Q: The target is a DUF968 domain-containing protein, possibly just one domain of it: MSKKRATKAERKHMDRVTALGCIVCTQLGYSDSPAGIHHIRAGQGTGQRADHYHTIPLCPIHHQTGGYGVAYHAGPQVWENNFGTESELLVQVMYELEGKKYA

The starting antibody Fv is: VH: EVQLVESGGGLVQPGGSLRLSCAASGYSPRILATHWVRQAPGKGLEWVGMIIIPDGSTRFNPNFKDRFTISADTSKNTAYLQMNSLRAEDTAVYYCATELFATDGLHYWGQGTLVTVSS VL: DIQMTQSPSSLSASVGDRVTITCKSSQSLLGELSGVNALAWYQQKPGKAPKLLIYWASTLQSGVPSRFSGSGSGTDFTLTISSLQPEDFATYYCQQGYVLPYTFGQGTKVEIK

Structure prediction before any mutation:
């Protein structure tokens, strides 16, 4: 079962994640790309997804509508080959939220 | 897979300047940055600096501040290290290397190019 | 700057031996939110560029033989070669990627008896 609703702390975390903008657009050199929340599927069972702290920001194109090799849901394996694994991108999100590494 | 080739090394006198090139065959959105790392003969590795590929911003080891600059020409898949006011202690093999997003490591390295600073 | 100290500076071992190399950082490399340690290991053979073996302290790079493994967290890290092979003669470096500037250990030279 996926989680039904987020706590205050989880919503605050996910708001910080979406505020980063789409992480794939950022890799491609674009800024200010509106993003929604993608709960990562790495390490989850069939049909399950991670909790609200294991989330990465994706715009609709890179999440759902962009087609094979562009949207995660159109082909997760080729998407990860192109842009990085969900785990790698989650670590990058956490680095951006910490704000230390490239200061 | 990304392959890197450095060029532009050679003999230069103290106080001189030299520009190194790092030509990449292939581009990947997974590449965060191109780094420069040097190794003096018989010595260990020293990080020189980096250019973040998506936005072009640069970071430097403070030991090289104001003497070295890093740039890239994305149309040529090439990064550059401009070295000025060279000193004998800058004699080293200079490597370029790529960092993939979030890995904190240097995944692909060129063969290196030797810079010798001598009278 | 984070200082990285390797031990030993050199060692000699026979083919088939288990070899361990340690690396100590002057401050923690563990990301507070990420939960990964920003620590990499490299192998360098004479006249060649370094080759990445391990990142995030324990994640084996693609194409690296499984006899290589990494462990540790925070400030203390270990590279292990479970059964030394003749091609493992090289110098090994650790590197922190937690903050800039990236810094390397001084290296450990492994010689085959």
């Amino acid at each position: 079962m996926s989680k039904k609703r987020a706590t205050k702390a989880e919503r605050k975390h996910m708001d910080r994640v979406t505020a980063l903008g789409c992480i794939v657009c950022t890799q491609l050199g674009y800024s200010d790309s509106p993003a929604g929340i993608h709960h990562i599927r790495a390490g989850q069972g069939t049909g399950q997804r991670a909790d609200h702290y294991h989330t990465i920001p994706l715009c609709p194109i890179h999440h759902q509508t962009g087609g094979y090799g562009v949207a995660y849901h159109a082909g997760p394996q080729v998407w990860e080959n192109n842009f990085g694994t969900e785990s790698e991108l989650l670590v990058q999100v956490m680095y951006e939220l910490e704000g230390k590494k490239y200061a | 897979e990304v392959q890197l080739v450095e060029s532009g090394g050679g003999l230069v006198q103290p106080g001189g300047s030299l520009r190194l090139s790092c030509a990449a065959s292939g581009y990947s959105p997974r590449i965060l940055a191109t780094h420069w790392v040097r190794q003096a003969p018989g010595k260990g590795l020293e990080w020189v600096g980096m250019i973040i590929i998506p936005d072009g911003s640069t970071r430097f080891n403070p030991n090289f501040k104001d003497r070295f600059t890093i740039s890239a020409d994305t149309s040529k898949n090439t990064a550059y290290l401009q070295m000025n006011s060279l000193r004998a202690e800058d004699t080293a093999v200079y490597y370029c290397a790529t960092e993939l997003f979030a890995t904190d490591g240097l995944h692909y390295w060129g063969q290196g190019t030797l810079v010798t600073v001598s009278s | 700057d984070i200082q990285m100290t390797q031990s030993p500076s050199s060692l000699s071992a026979s083919v088939g031996d288990r070899v361990t190399i340690t690396c100590k950082s002057s401050q923690s490399l563990l990301g507070e939110l990420s939960g990964v340690n920003a620590l990499a290991w490299y192998q360098q053979k004479p006249g060649k560029a370094p080759k990445l073996l391990i990142y995030w302290a324990s994640t084996l790079q693609s194409g690296v033989p499984s006899r290589f493994s990494g462990s540790g967290s925070g400030t203390d890290f270990t590279l292990t070669i479970s059964s030394l092979q003749p091609e493992d003669f090289a110098t090994y470096y650790c590197q922190q990627g937690y903050v800039l500037p990236y810094t390397f250990g001084q290296g450990t030279k492994v010689e085959i008896k």

Where do they meet?

A: The site spans the target's helical residues around Q27, F83 and S87 to E98, plus loop residues including G84 and K100 to Y102. Numbering is sequential along each chain, including VH and VL. All structures and outcomes here are computed, not measured.

Q: The first round is VL L33->V. Should I worry about binding?

A: Yes, it is predicted to worsen. In CDR-L1, leucine lies against target M94, L97 and E98, with a backbone hydrogen bond to E98. Valine loses that bond and the L97 contact, perhaps through shorter reach. Leucine stays.

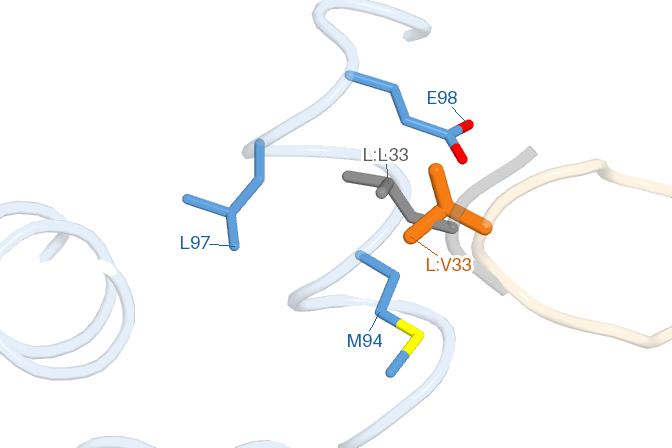
VL L33->V beside target M94, L97 and E98, with the old side chain gray, the new one orange and target residues blue. Only one of the repeated predictions is pictured each time, with dashes for its possible hydrogen bonds; the text counts only contacts that most of the models share.

Q: How does VH R30->M with VH P54->H change binding?

A: It sharply erodes predicted binding. VH R30 rests on target N82, F83 and G84 and forms a salt bridge with E88, while VH P54 meets target Q27. Methionine cannot supply that charge, but the variant has no reliable placement, and the two effects cannot be separated.

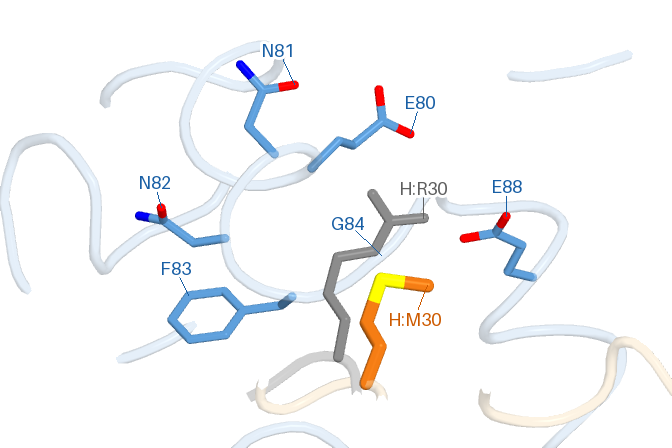
VH R30->M near target N82, F83, G84 and E88.

Q: Which way does binding move with VH P29->F and VL Y102->Q?

A: Far downward, in the prediction. VH P29 nestles against target L28 and F83, and VL Y102 touches and hydrogen-bonds to target K101. Either fit could be disturbed, but the new arrangement is uncertain.

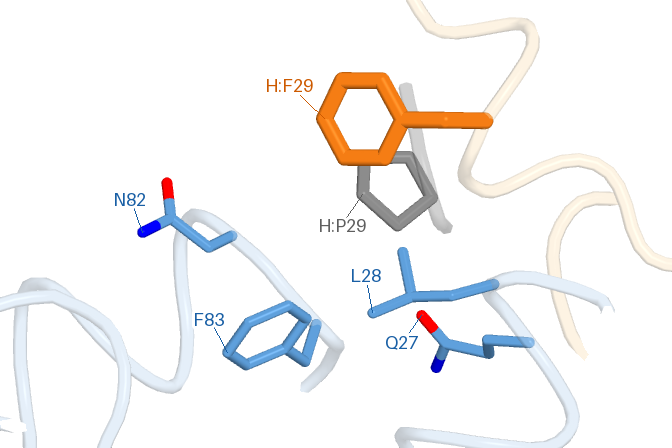
VH P29->F near target L28 and F83.

Q: Are VH P29->L and VL Y98->L together cause for concern?

A: Yes, binding is expected to be much worse, with no dependable pose. VL Y98 only grazes target K101, so losing proline's rigid ring beside target L28 and F83 is a plausible, unproven cause.

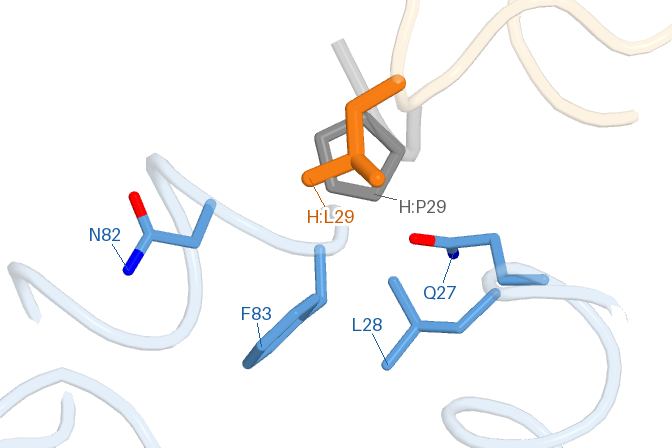
VH P29->L near target L28 and F83.

Q: What do VL L33->E and VL Y102->D do together?

A: They greatly weaken modelled binding and leave the pose unresolved. One puts an acid by target M94, L97 and E98, an oily and acidic patch that may reject it. The other removes the ring against target K101.

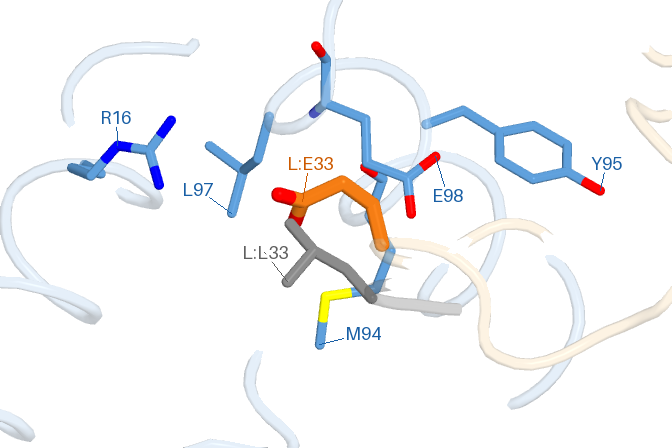
VL L33->E laid onto the earlier pose, near target M94, L97 and E98.

Q: What is the direction for VL S34->N?

A: Steeply downward for predicted binding. This CDR-L1 serine sits against target V91. A larger amide may not fit there, though its contacts cannot be assigned.

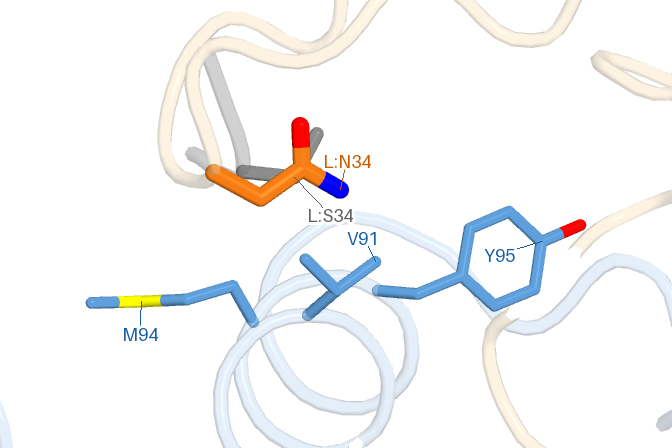
VL S34->N near target V91, M94 and Y95.

Q: Should I worry about VH P54->K?

A: No, predicted binding is about the same. The CDR-H2 proline leans on target Q27, whereas lysine just brushes target T26 and E96. That proline contact seems dispensable, but without a gain the substitution is not kept.

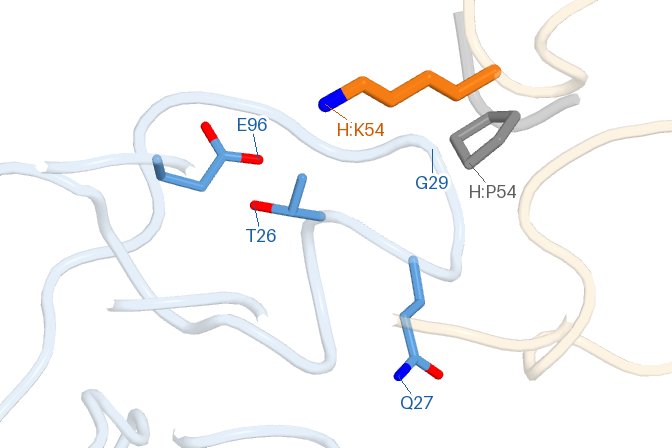
VH P54->K near target T26, Q27 and E96.

Q: How does VH P29->N with VL Y55->L affect binding?

A: It severely erodes computed binding. Polar asparagine may suit target L28 and F83 poorly, while the framework residue VL Y55 only skims target E88 beforehand. With paired changes and no trustworthy pose, the cause stays open.

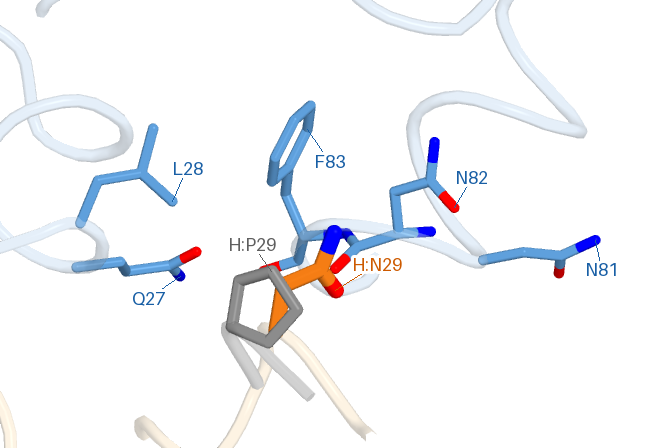
VH P29->N laid onto the earlier pose, near target L28 and F83.

Q: Which way does VH R30->S take it?

A: Predicted binding falls a long way. The new pose is uncertain, but this round isolates the CDR-H1 arginine. Its long reach along target N82 to G84 and its charge pairing with E88 probably matter, and serine offers neither.

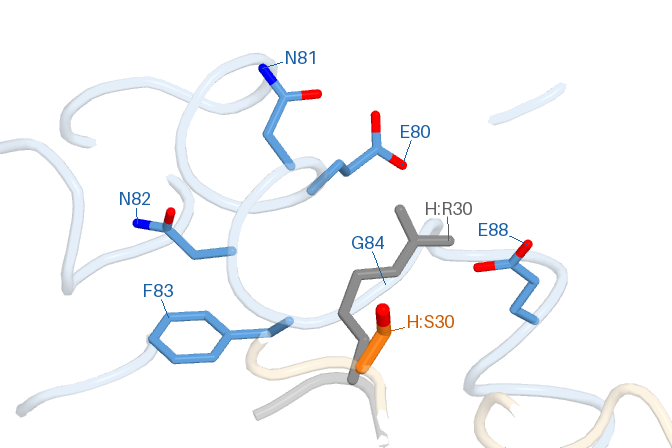
VH R30->S laid onto the earlier pose, near target N82, F83, G84 and E88.

Q: Is VL S34->F anything to worry about?

A: Yes, modelled binding is far worse, and the antibody cannot be placed reliably. A polar and an aromatic replacement both fare badly, suggesting limited room beside target V91. The start remains the best design so far.

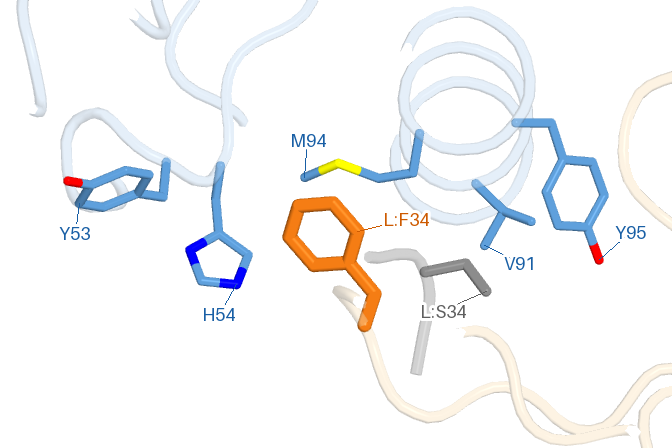
VL S34->F laid onto the earlier pose, near target V91, M94 and Y95.

Q: Briefly, what does VH F101->Y do?

A: It boosts predicted binding, giving a new best design so far. Both rings lie against target Q27 and Q92 from CDR-H3, so the contacts do not explain the gain. The added hydroxyl may suit those polar neighbours.

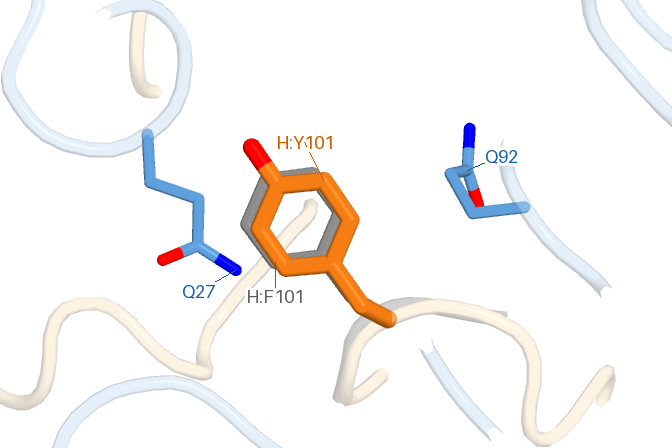
VH F101->Y near target Q27 and Q92.

Q: From that design, where do VH R30->Q and VL E32->L send binding?

A: Sharply downward in the prediction, with no clear pose. Both remove charges used in salt bridges, VH R30 with target E88 and VL E32 with target K100. VL E32 also has a backbone hydrogen bond to target E98 beforehand. Either substitution could contribute.

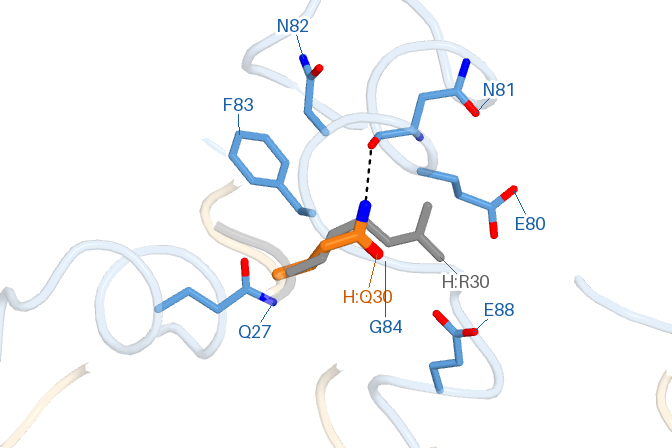
VH R30->Q near target N82, F83, G84 and E88.

Q: Should VH M50->I with VH A102->F concern me?

A: Yes, binding is predicted to worsen greatly. VH I50 keeps methionine's contact with target Y102. VH A102 touches target E88, V91 and Q92, with a backbone hydrogen bond to Q92; phenylalanine retains only the Q92 packing. Despite new contacts with target Y95 and Y102, VH P29 leaves target L28 and F83, and VH R30 leaves target N82. The added bulk may shift the antibody.

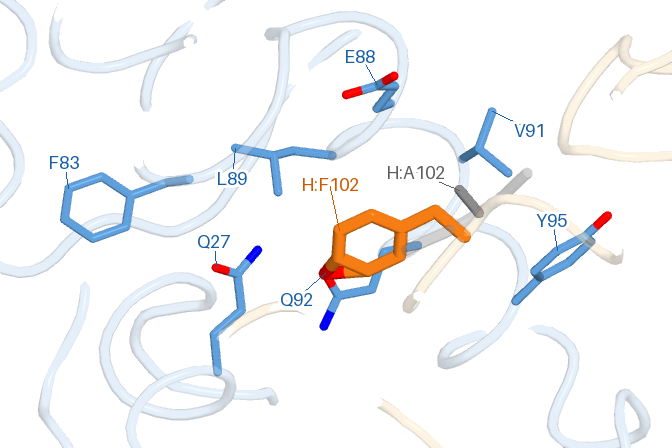
VH A102->F near target E88, V91 and Q92.

Q: How do VH R59->P and VL V99->D change things?

A: They leave expected binding roughly as is, and are not kept. VH R59's hydrogen bond to the target Y102 backbone goes, as does VL V99's faint touch on target K101. Elsewhere, VH E99 loses its salt bridge to target K101 while VH D104 gains one to target K100, and VH I52 meets target Y102. These exchanges may balance.

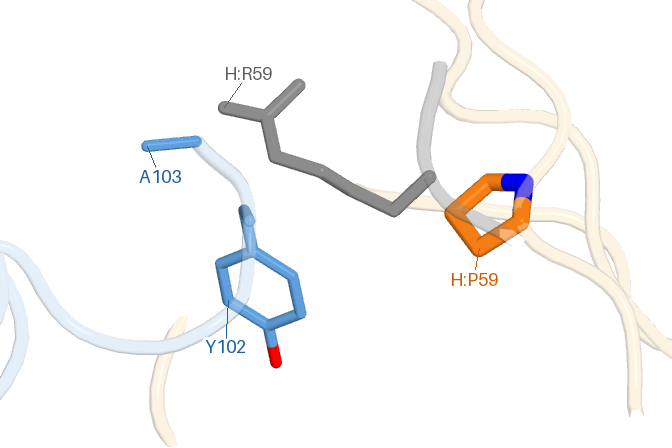
VH R59->P near target Y102 and A103.

Q: What is the direction for VH A102->G with VH H107->G?

A: Strongly upward for predicted binding, making this the best design so far. VH G102 gives up alanine's packing but keeps the backbone bond to target Q92. VH position 107 has no stable target contact before or after. VH P29 gains a backbone hydrogen bond to target Q27, VH Y101 reaches target L89, and VL W56 meets target S87. The glycines may let CDR-H3 settle better, though neither can be credited alone.

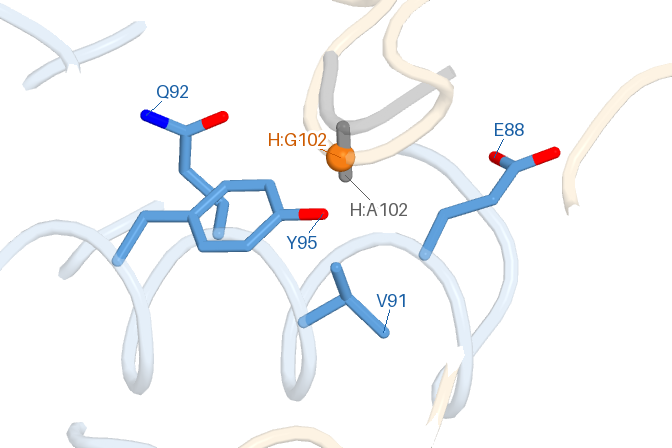
VH A102->G near target E88, V91, Q92 and Y95.

Q: Should I worry about adding VL G97->S to that?

A: No, computed binding hardly changes, and glycine stays. Serine keeps the backbone hydrogen bond to target K101 and adds one through its side chain. However, VL L100 and VL Y102 lose their hydrogen bonds to that lysine, perhaps cancelling the benefit.

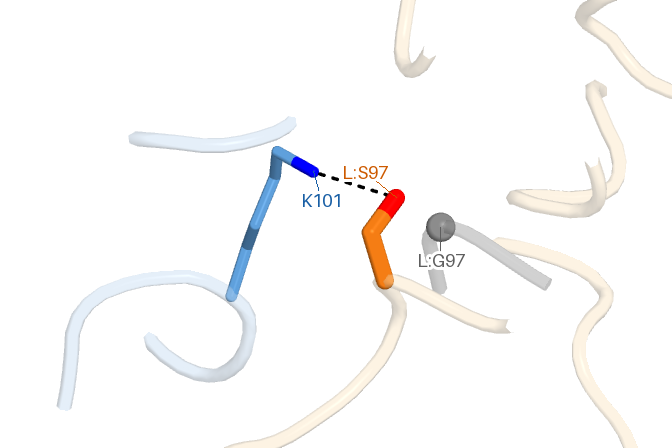
VL G97->S beside target K101.

Q: Which design is best overall?

A: The one carrying VH F101->Y, A102->G and H107->G, predicted to bind far better than the start, with a confidently modelled interface: VH: EVQLVESGGGLVQPGGSLRLSCAASGYSPRILATHWVRQAPGKGLEWVGMIIIPDGSTRFNPNFKDRFTISADTSKNTAYLQMNSLRAEDTAVYYCATELYGTDGLGYWGQGTLVTVSS VL: DIQMTQSPSSLSASVGDRVTITCKSSQSLLGELSGVNALAWYQQKPGKAPKLLIYWASTLQSGVPSRFSGSGSGTDFTLTISSLQPEDFATYYCQQGYVLPYTFGQGTKVEIK

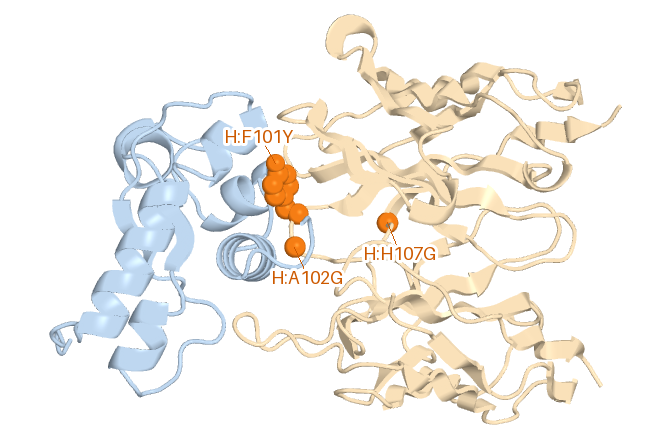
The whole final complex, with the target pale blue, the binder pale orange and side chains differing from the start as orange spheres.

Q: So what does this target want from a binder?

A: The predictions favor complementary charges around snug packing. Positive VH R30 pairs with target E88, acidic VL E32 with target K100, and acidic VH E99 and D104 with target K101, which also lies against aromatic VL Y102. Compact VH P29 covers target L28 and F83, although it is only ever replaced alongside another residue. Along the target helix from S87 to E98, the favored design has aromatic VL W56, leucine at VL 33 and a small serine at VL 34. In CDR-H3, the predictions prefer tyrosine at VH 101 with glycines together at 102 and 107, while VH 54 and 59 look more tolerant. They argue against removing the VH R30 charge, shortening VL L33 or enlarging VL S34 and, less certainly, against replacing VH P29 or adding bulk at VH 102.